# Minibinder variants against an NYN domain-containing protein

The target was an NYN domain-containing protein from Desulfovibrionales.

Target sequence: MTRKVIIFTDGMFMRRRVLERNHFLYKPREIREYCQKHLRPNDYLVRIYYYDCKPLQARGTSPLNGKEIDFSRLESARLRHQLFEGLRHAPNFCLRLGSMEWNGRDWNVVGSKVSPLLKKEITVDDLSDSDIRPGSETTQISVKMALDMITLAARKAGDMFVLITDRTDLVPAMEMVRQEGVQVCLDNMHAPVSIELSEQADFISTNLGNKES

Starting binder, the first reference: GDEVEEVLRATGVTDPDEIRREAKKIREAADTPERAGALKELIRLFKKAEKSGDIDDADKLLYVVLKISDDPSYDVLMRFGRRMVRKLLPWDL

The predicted pose of the binder on its target:
């Protein structure tokens, strides 16, 4: 009996995890190759669902230097659009895009710099563009993932769901999937896994290599 | 020489033996005029972006890294450039 596998990929999570290993995920082939490592020899891959947000289509003024930044013109934005176009045409992929909104004015300081700044160990003059981010909001990613998971499980579309993510708000959907008799594999890509996530995963495994030394 | 080691330190490598080993690999990978030119351009763009703090300068570095990524003979230089990009760019944009 052939085991049917469906893979749910949190694109923002994957990109962050591979960037920590000095890799970029901007080509559908790279995502497919990673996902295929979760397959046993006789598995049937039904679909890879890829979840992400469009890059910012906005302009803003850096609070550090007064310079205007057009986020729609960045190479990273172009590459994400190119990735999405490739995914729309790639076999066995389904692209799901959430929402991202920004008012053009609000900025966040990256977490690693907040405490040093507040303790006055560094000053604002020590910050660069890599230390700030648009105060944008990403919505609907977990909802889209959960709705797809629940719907596919109820329709008996797969026997094994592989989740590449660390989103704890998926825990209720994982529970419902397992109640439908579908096994859940969590690929945390070496990220910390909450107790709640681990309790709802039948398997935890990753195909991400170790960090380069 | 010491420019590669300087960049490795600036991008977070702290072990002197690791810096020496990695710098040797990078210099040896720049064994043609084309690859030596690419290494020089990567270092130039990194230093410019680091000094300016401008996202546009860091974005130009990303562009070069991506152009060489299609050629396997640039793998070592590409990984070096990716380390520079990781240091300089907000990666969730």
């Amino acid at each position: 009996m052939t085991r049917k596998v469906i893979i749910f990929t949190d694109g923002m999570f994957m990109r962050r995890r591979v960037l920590e290993r000095n890799h970029f995920l901007y080509k559908p082939r790279e995502i497919r190759e990673y996902c295929q490592k979760h397959l046993r020899p006789n598995d049937y891959l039904v679909r890879i669902y890829y979840y992400d947000c469009k890059p910012l289509q906005a302009r803003g003024t850096s609070p550090l230097n007064g310079k205007e930044i057009d986020f729609s013109r960045l190479e990273s934005a172009r590459l994400r659009h190119q990735l999405f176009e490739g995914l729309r045409h790639a076999p066995n992929f389904c692209l799901r895009l959430g929402s991202m909104e920004w008012n053009g004015r609000d900025w966040n300081v990256v977490g690693s710099k907040v405490s040093p700044l507040l303790k006055k160990e560094i000053t604002v003059d020590d910050l660069s563009d890599s230390d700030i981010r648009p105060g944008s909001e990403t919505t609907q990613i977990s909802v889209k993932m959960a709705l797809d998971m629940i719907t596919l499980a109820a329709r008996k579309a797969g026997d094994m769901f592989v989740l590449i993510t660390d989103r704890t708000d998926l825990v209720p959907a994982m529970e419902m999937v397992r109640q439908e008799g579908v096994q859940v594999c969590l690929d945390n890509m070496h990220a910390p896994v909450s107790i709640e996530l681990s309790e709802q995963a039948d398997f935890i495994s990753t195909n991400l290599g170790n960090k380069e030394s | 020489g010491d420019e590669v080691e300087e960049v490795l330190r600036a991008t977070g490598v702290t072990d002197p033996d690791e810096i020496r080993r990695e710098a040797k690999k990078i210099r040896e990978a720049a064994d043609t005029p084309e690859r030596a030119g690419a290494l020089k351009e990567l270092i130039r763009l990194f230093k410019k972006a680091e000094k300016s703090g401008d996202i546009d300068d860091a974005d130009k570095l990303l562009y070069v890294v991506l152009k060489i990524s299609d050629d396997p003979s640039y793998d070592v230089l590409m990984r070096f450039g990716r380390r520079m990009v990781r240091k300089l760019l907000p990666w969730d944009l």

All structures and effects on binding were computed, not measured.

## R82V

In the model, R82V appeared to leave the binder far better at binding the target, and it became the reference. On helix 5, valine lost arginine's hydrogen bond to target H23 but still lay against N22, H23 and F24. Binder V65, M78 and R79 gained contacts with target F24, H23 and R21, respectively, while binder V85 left F24. A compact hydrophobic side chain may have let its neighbours settle closer.

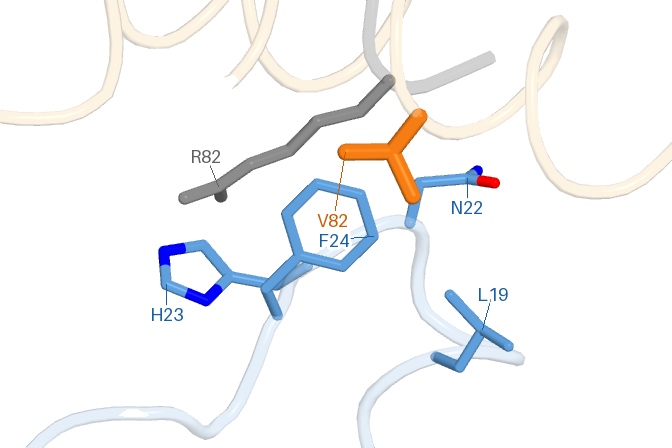
R82V, with the old side chain gray, the new one orange and target L19, N22, H23 and F24 blue. The close-ups each come from a single predicted structure, whose polar contacts are dashed; the text follows the consensus of the predictions, so the two can differ.

## D54S+R79V

The D54S+R79V candidate was predicted to bind about as strongly as the reference, which stayed. Binder loop residue 54 lost a salt bridge to target K67 but also shed a like charge near D129, effects that may have offset each other. On helix 5, V79 gave up the hydrogen bond to the target's R21 backbone and only grazed N22 and H23.

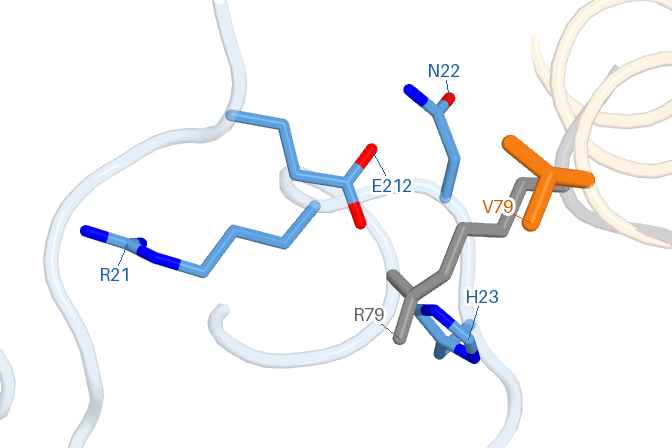
R79V beside target R21, N22 and H23.

## R86E+L88S

The R86E+L88S form gripped the target less tightly in the model and was dropped. On helix 5, R86 had hydrogen-bonded to target N22 and the backbone of L19 and E20. Glutamate, which cannot donate such bonds, kept only contact with L19, a plausible cause of the decline. Binder residue 88 scarcely reached target S130 in either form.

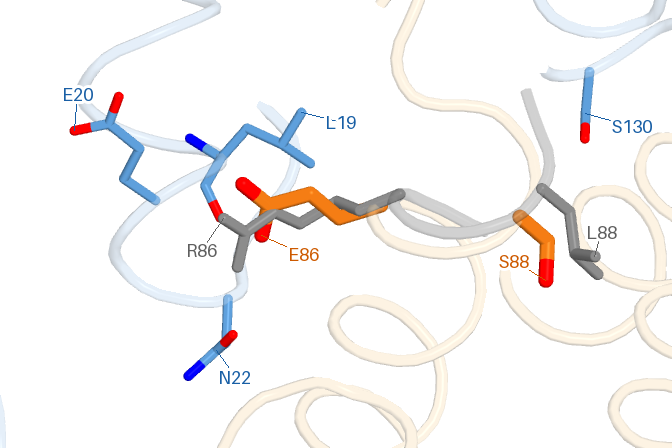
R86E+L88S with target L19, E20, N22 and S130.

## D59S+V82A

In terms of predicted binding, D59S+V82A made the binder inferior to the reference. On helix 4, serine lost aspartate's hydrogen bond to the target's E75 backbone and most of its contact with L74 and E75. Binder A82 still met target N22 and F24, but not H23. Either side chain may have been too short, and neither was kept.

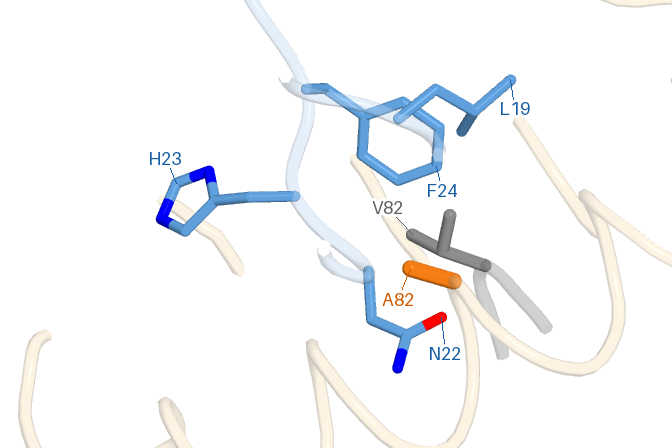
V82A beside target L19, N22, H23 and F24.

## E18D

With E18D, the modelled association seemed to hold, and the reference was unchanged. Glutamate on helix 2 had only brushed target S213, whereas aspartate hydrogen-bonded to it. S213 ends the target chain, where a bond to a probably mobile residue may be worth little.

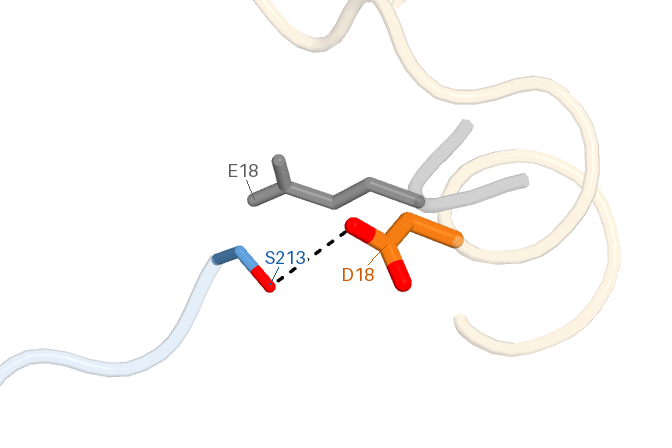
E18D beside target S213.

## L66S+W91I

In the model, L66S+W91I appeared to improve binding, and both mutations entered the reference. On helix 4, S66 traded leucine's contact with target F24 for a hydrogen bond to E75, a suitable partner for a hydroxyl, and stayed against L79. In the binder's C-terminal loop, I91 met target R16, where tryptophan had touched L19, F24 and S76. Binder L62 also reached target L79, and the binder's L88 backbone bonded to target S130. This candidate alone could not apportion the gain.

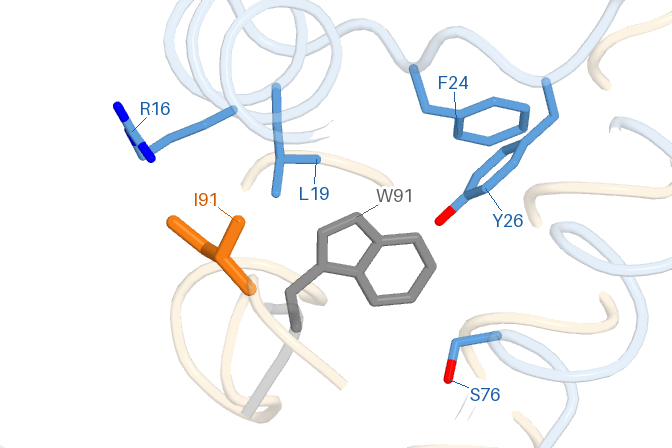
W91I among target R16, L19, F24 and S76.

## I91W

The I91W reversion was computed to bind about as strongly as the reference, so I91 stayed. Tryptophan rested on target L19 instead of R16, and the binder's L88 backbone bond to target S130 disappeared. Since the advantage survived the return of tryptophan, L66S was its likely source.

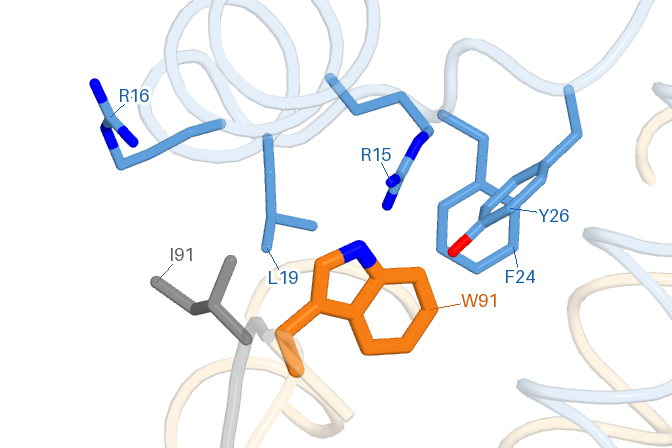
I91W among target R15, R16, L19 and F24.

## V82K+R86N

The V82K+R86N form was predicted to grip the target far less tightly and was set aside. Binder K82 still touched target N22, H23 and F24, and N86 retained hydrogen bonds to target L19 and N22 while losing E20. Binder V65 and R79 parted from target F24 and H23, respectively. A long, charged residue at 82 may have disturbed the fit, as arginine seemed to, though R86N could also have contributed.

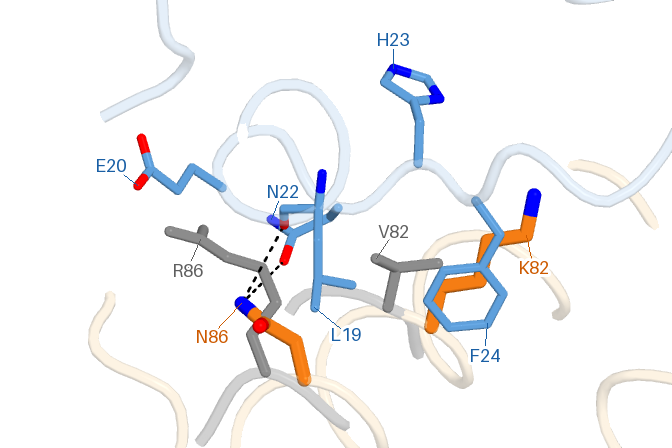
V82K+R86N with target L19, E20, N22, H23 and F24.

## Y63A+L89F

For predicted binding, Y63A+L89F put the binder on par with the reference, which was retained. On helix 4, alanine touched target E75 as tyrosine had, suggesting that the ring was dispensable. Binder loop residue 89 went from grazing target S130 to having no consistent partner. The binder's backbone gained a hydrogen bond to target D129 and lost one to S130.

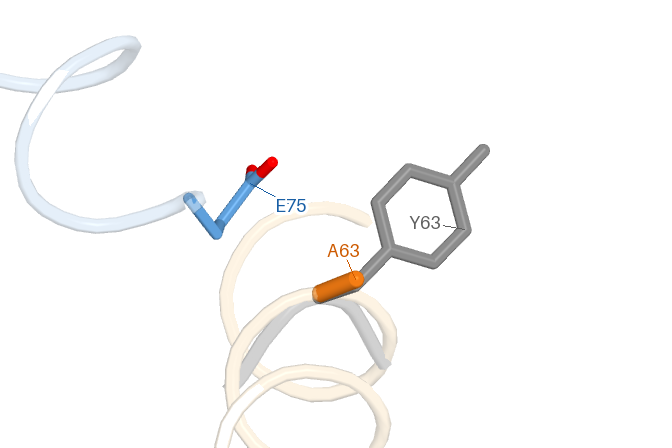
Y63A beside target E75.

## D75Q+D92W

With D75Q+D92W, the computed association seemed unchanged, and neither mutation was adopted. Binder residue 75 on helix 5 lost only a marginal contact with target H23. In the C-terminal loop, W92 exchanged a salt bridge to target R133 for packing against F71, R133 and P134. The added surface may have compensated for the lost charge pair, although hydrogen bonds also shifted elsewhere.

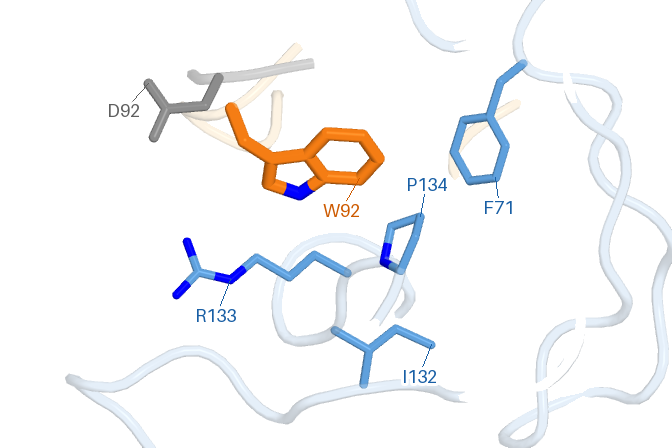
D92W with target F71, I132, R133 and P134.

## E22R+L89K

In the model, E22R+L89K appeared to leave the binder far worse at binding, and it was discarded. Binder E22 on helix 2 and L89 in the loop had only skimmed target S213 and S130, respectively. The candidate could not be placed reliably on the target, and those faint earlier contacts did not explain so large a loss.

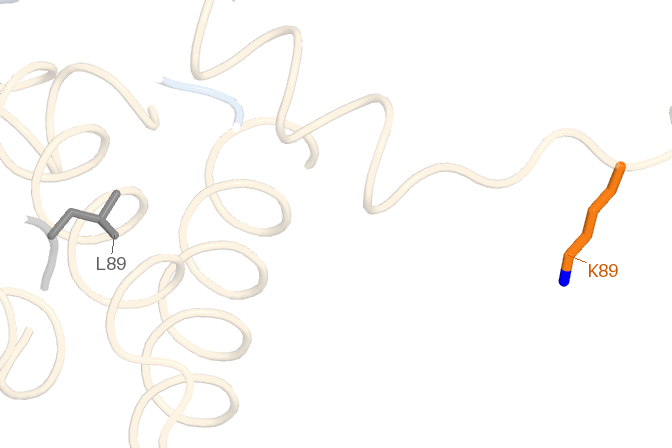
L89K, with the variant laid onto the reference's pose and no target residue near enough to draw.

## L89F+P90I

The L89F+P90I candidate matched the reference in predicted strength and did not replace it. Binder F89 made only glancing contacts around target S130. Next along the loop, I90 formed a backbone hydrogen bond to target R133, which proline had hardly touched. Lost hydrogen bonds from binder R86 and L88 to target L19 and S130 may have balanced the gains.

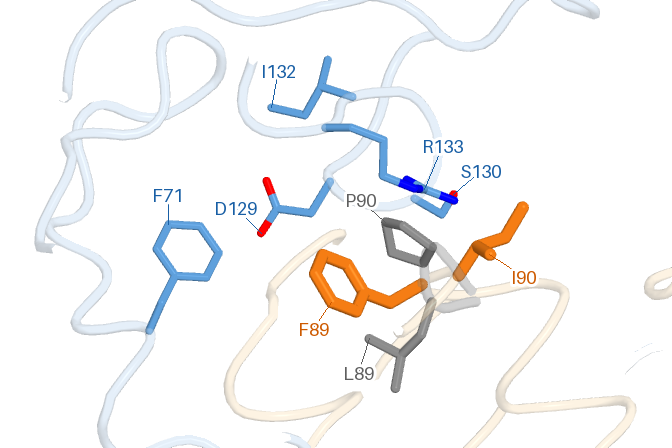
L89F+P90I with target F71, D129, S130, I132 and R133.

## D59N+R86N

The D59N+R86N form held the target less tightly in the prediction and was not kept. Binder N59 preserved aspartate's contacts and added a hydrogen bond to the target's R73 backbone. Binder N86, however, lost the bonds to target L19 and N22 and the contact with E20, and the backbone bond from binder G53 to target D129 also went. Removing arginine looked the likelier cause, but was not tested alone.

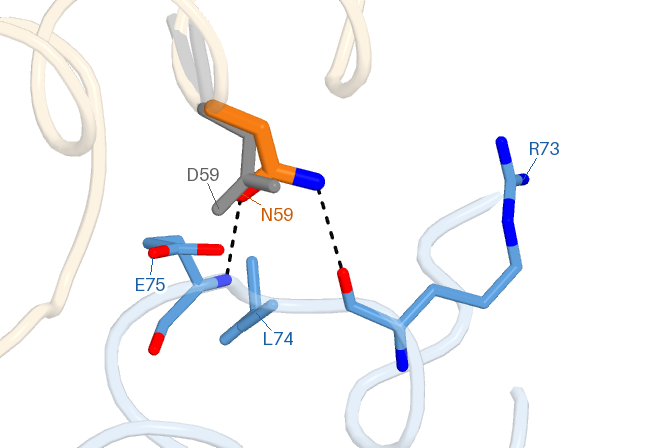
D59N beside target R73, L74 and E75, with the old binder laid onto the new pose.

## D92Q

In terms of modelled binding, D92Q left the binder level with the reference, so D92 remained. Glutamine lost the salt bridge to target R133 and lay only loosely by S76 and R80, while binder I91 left target R16. As with D92W, the charge pair seemed expendable, perhaps because this end of the binder could rearrange.

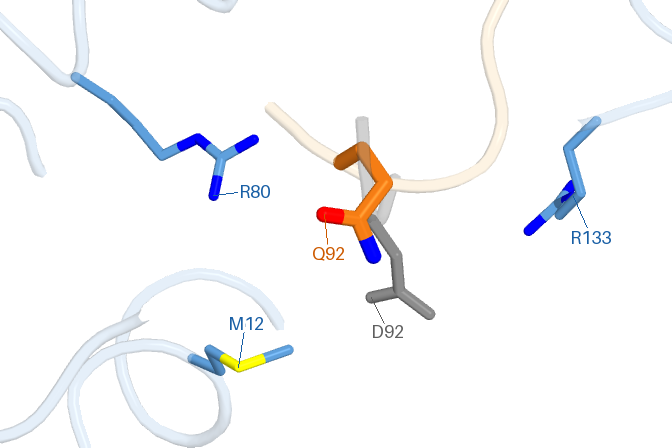
D92Q with target M12, R80 and R133.

## V82W+L88S

With V82W+L88S, the predicted association seemed to deteriorate, and the reference stood. Tryptophan kept valine's partners and also reached target Y26, but binder V65 lost target F24. Binder residue 88 lost its backbone bond to target S130. The bulky ring may have held the surrounding surface away from the target, though the effect of L88S was not separated.

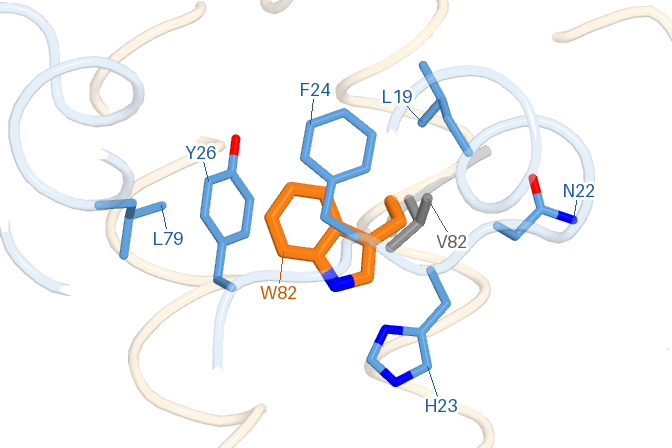
V82W among target N22, H23, F24 and Y26.

## D56N+Y63K

In the model, D56N+Y63K appeared to make the binder better at binding, and this pair of helix 4 mutations joined the reference. D56 had lacked a stable partner, whereas N56 hydrogen-bonded to the target's E68 backbone. K63 retained tyrosine's contact with target E75, and the binder's I55 backbone bonded to target D129, although hydrogen bonds to target L19 and S130 were lost. Both mutations made the binder less negative near acidic target residues, which may have helped, but neither was tested singly.

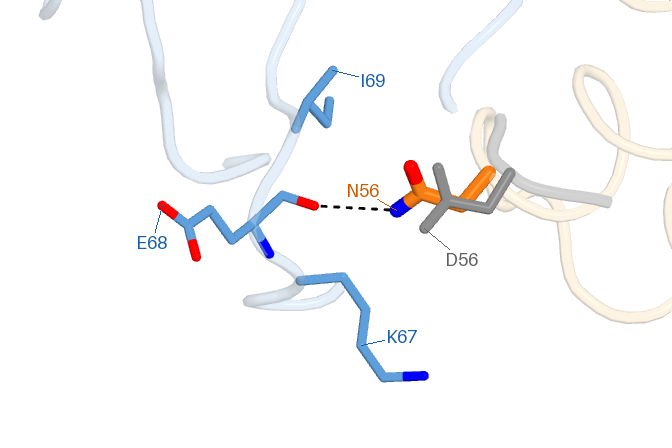
D56N beside target K67, E68 and I69.

## D92Q in the N56 and K63 background

Evaluated in this background, D92Q was predicted to bind about as strongly as the reference and was again left out. Here D92 had formed a salt bridge to target R16 and a backbone hydrogen bond to R80, while glutamine merely brushed S76. Binder I91 moved from target L19 to R133, and binder L93 picked up target R15 and L19, consistent with an adaptable tail.

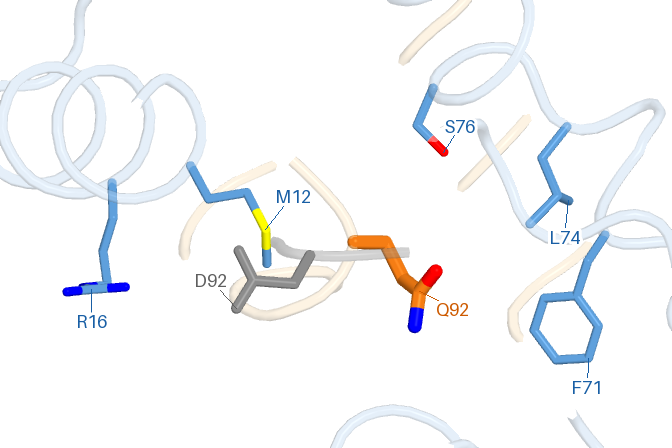
D92Q with target M12, R16, F71, L74 and S76.

## E18D+D54Y

In expected binding, E18D+D54Y was on par with the reference, which stayed in place. Binder D18 made firmer contact with target S213. Binder Y54 lay against target N65 and K67, giving up both the K67 salt bridge and the like charge near D129. As with serine, removing the acid at 54 showed no clear net cost.

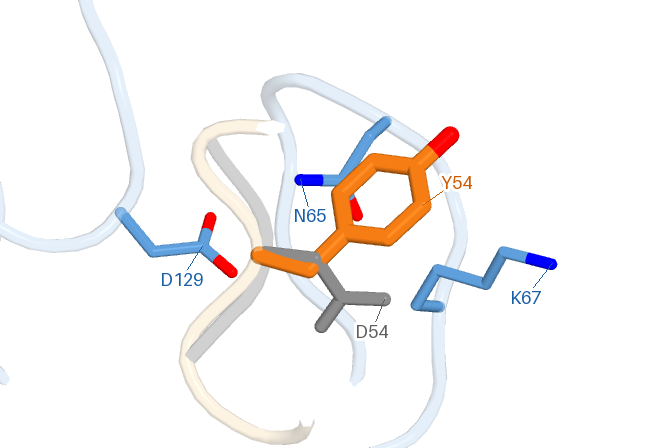
D54Y beside target N65, K67 and D129.

## Final design: D56N+Y63K+L66S+R82V+W91I

The best design was the reference established by D56N+Y63K. It was predicted to bind far better than the start, with a confidently modelled interface.

Final sequence: GDEVEEVLRATGVTDPDEIRREAKKIREAADTPERAGALKELIRLFKKAEKSGDINDADKLLKVVSKISDDPSYDVLMRFGVRMVRKLLPIDL

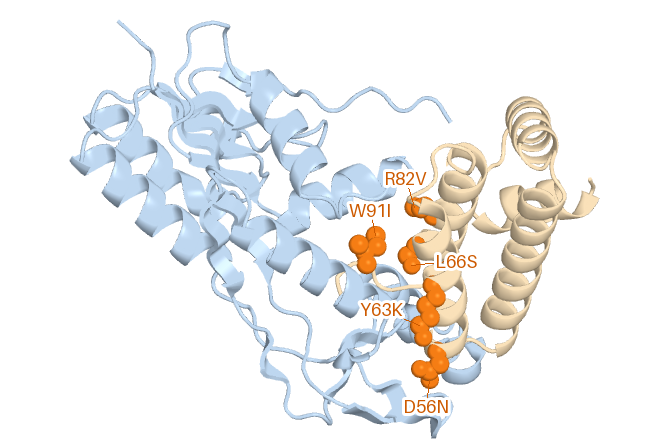
The final complex, with the target pale blue, the binder pale orange and the side chains that differ from the start as orange spheres.

## What the predictions favored

Binder helices 4 and 5 carried most of the interface. Against target N22, H23 and F24, the predictions favored a compact hydrophobic residue at binder position 82, where valine gave the clearest gain, with binder L62 and V65 also resting on F24. Nearby they favored keeping R86, a long hydrogen-bond donor that reached target N22 and the backbone around L19 and E20.

Along helix 4, they favored small, polar S66 facing target E75, and the combination of neutral N56 by the target's E68 backbone with K63 by E75. Binder D59 bonded to the target's E75 backbone, and binder G53 and I55 to target D129. Binder positions 18, 54 and 90 to 92 tolerated the substitutions tried, and extra contacts there brought no evident benefit.

The predictions argued against arginine at 82 and, less certainly because the mutations came in pairs, against lysine, tryptophan or alanine there, glutamate or asparagine at 86, and serine at 59 or 88. They strongly disfavored E22R+L89K, for reasons the contacts did not reveal.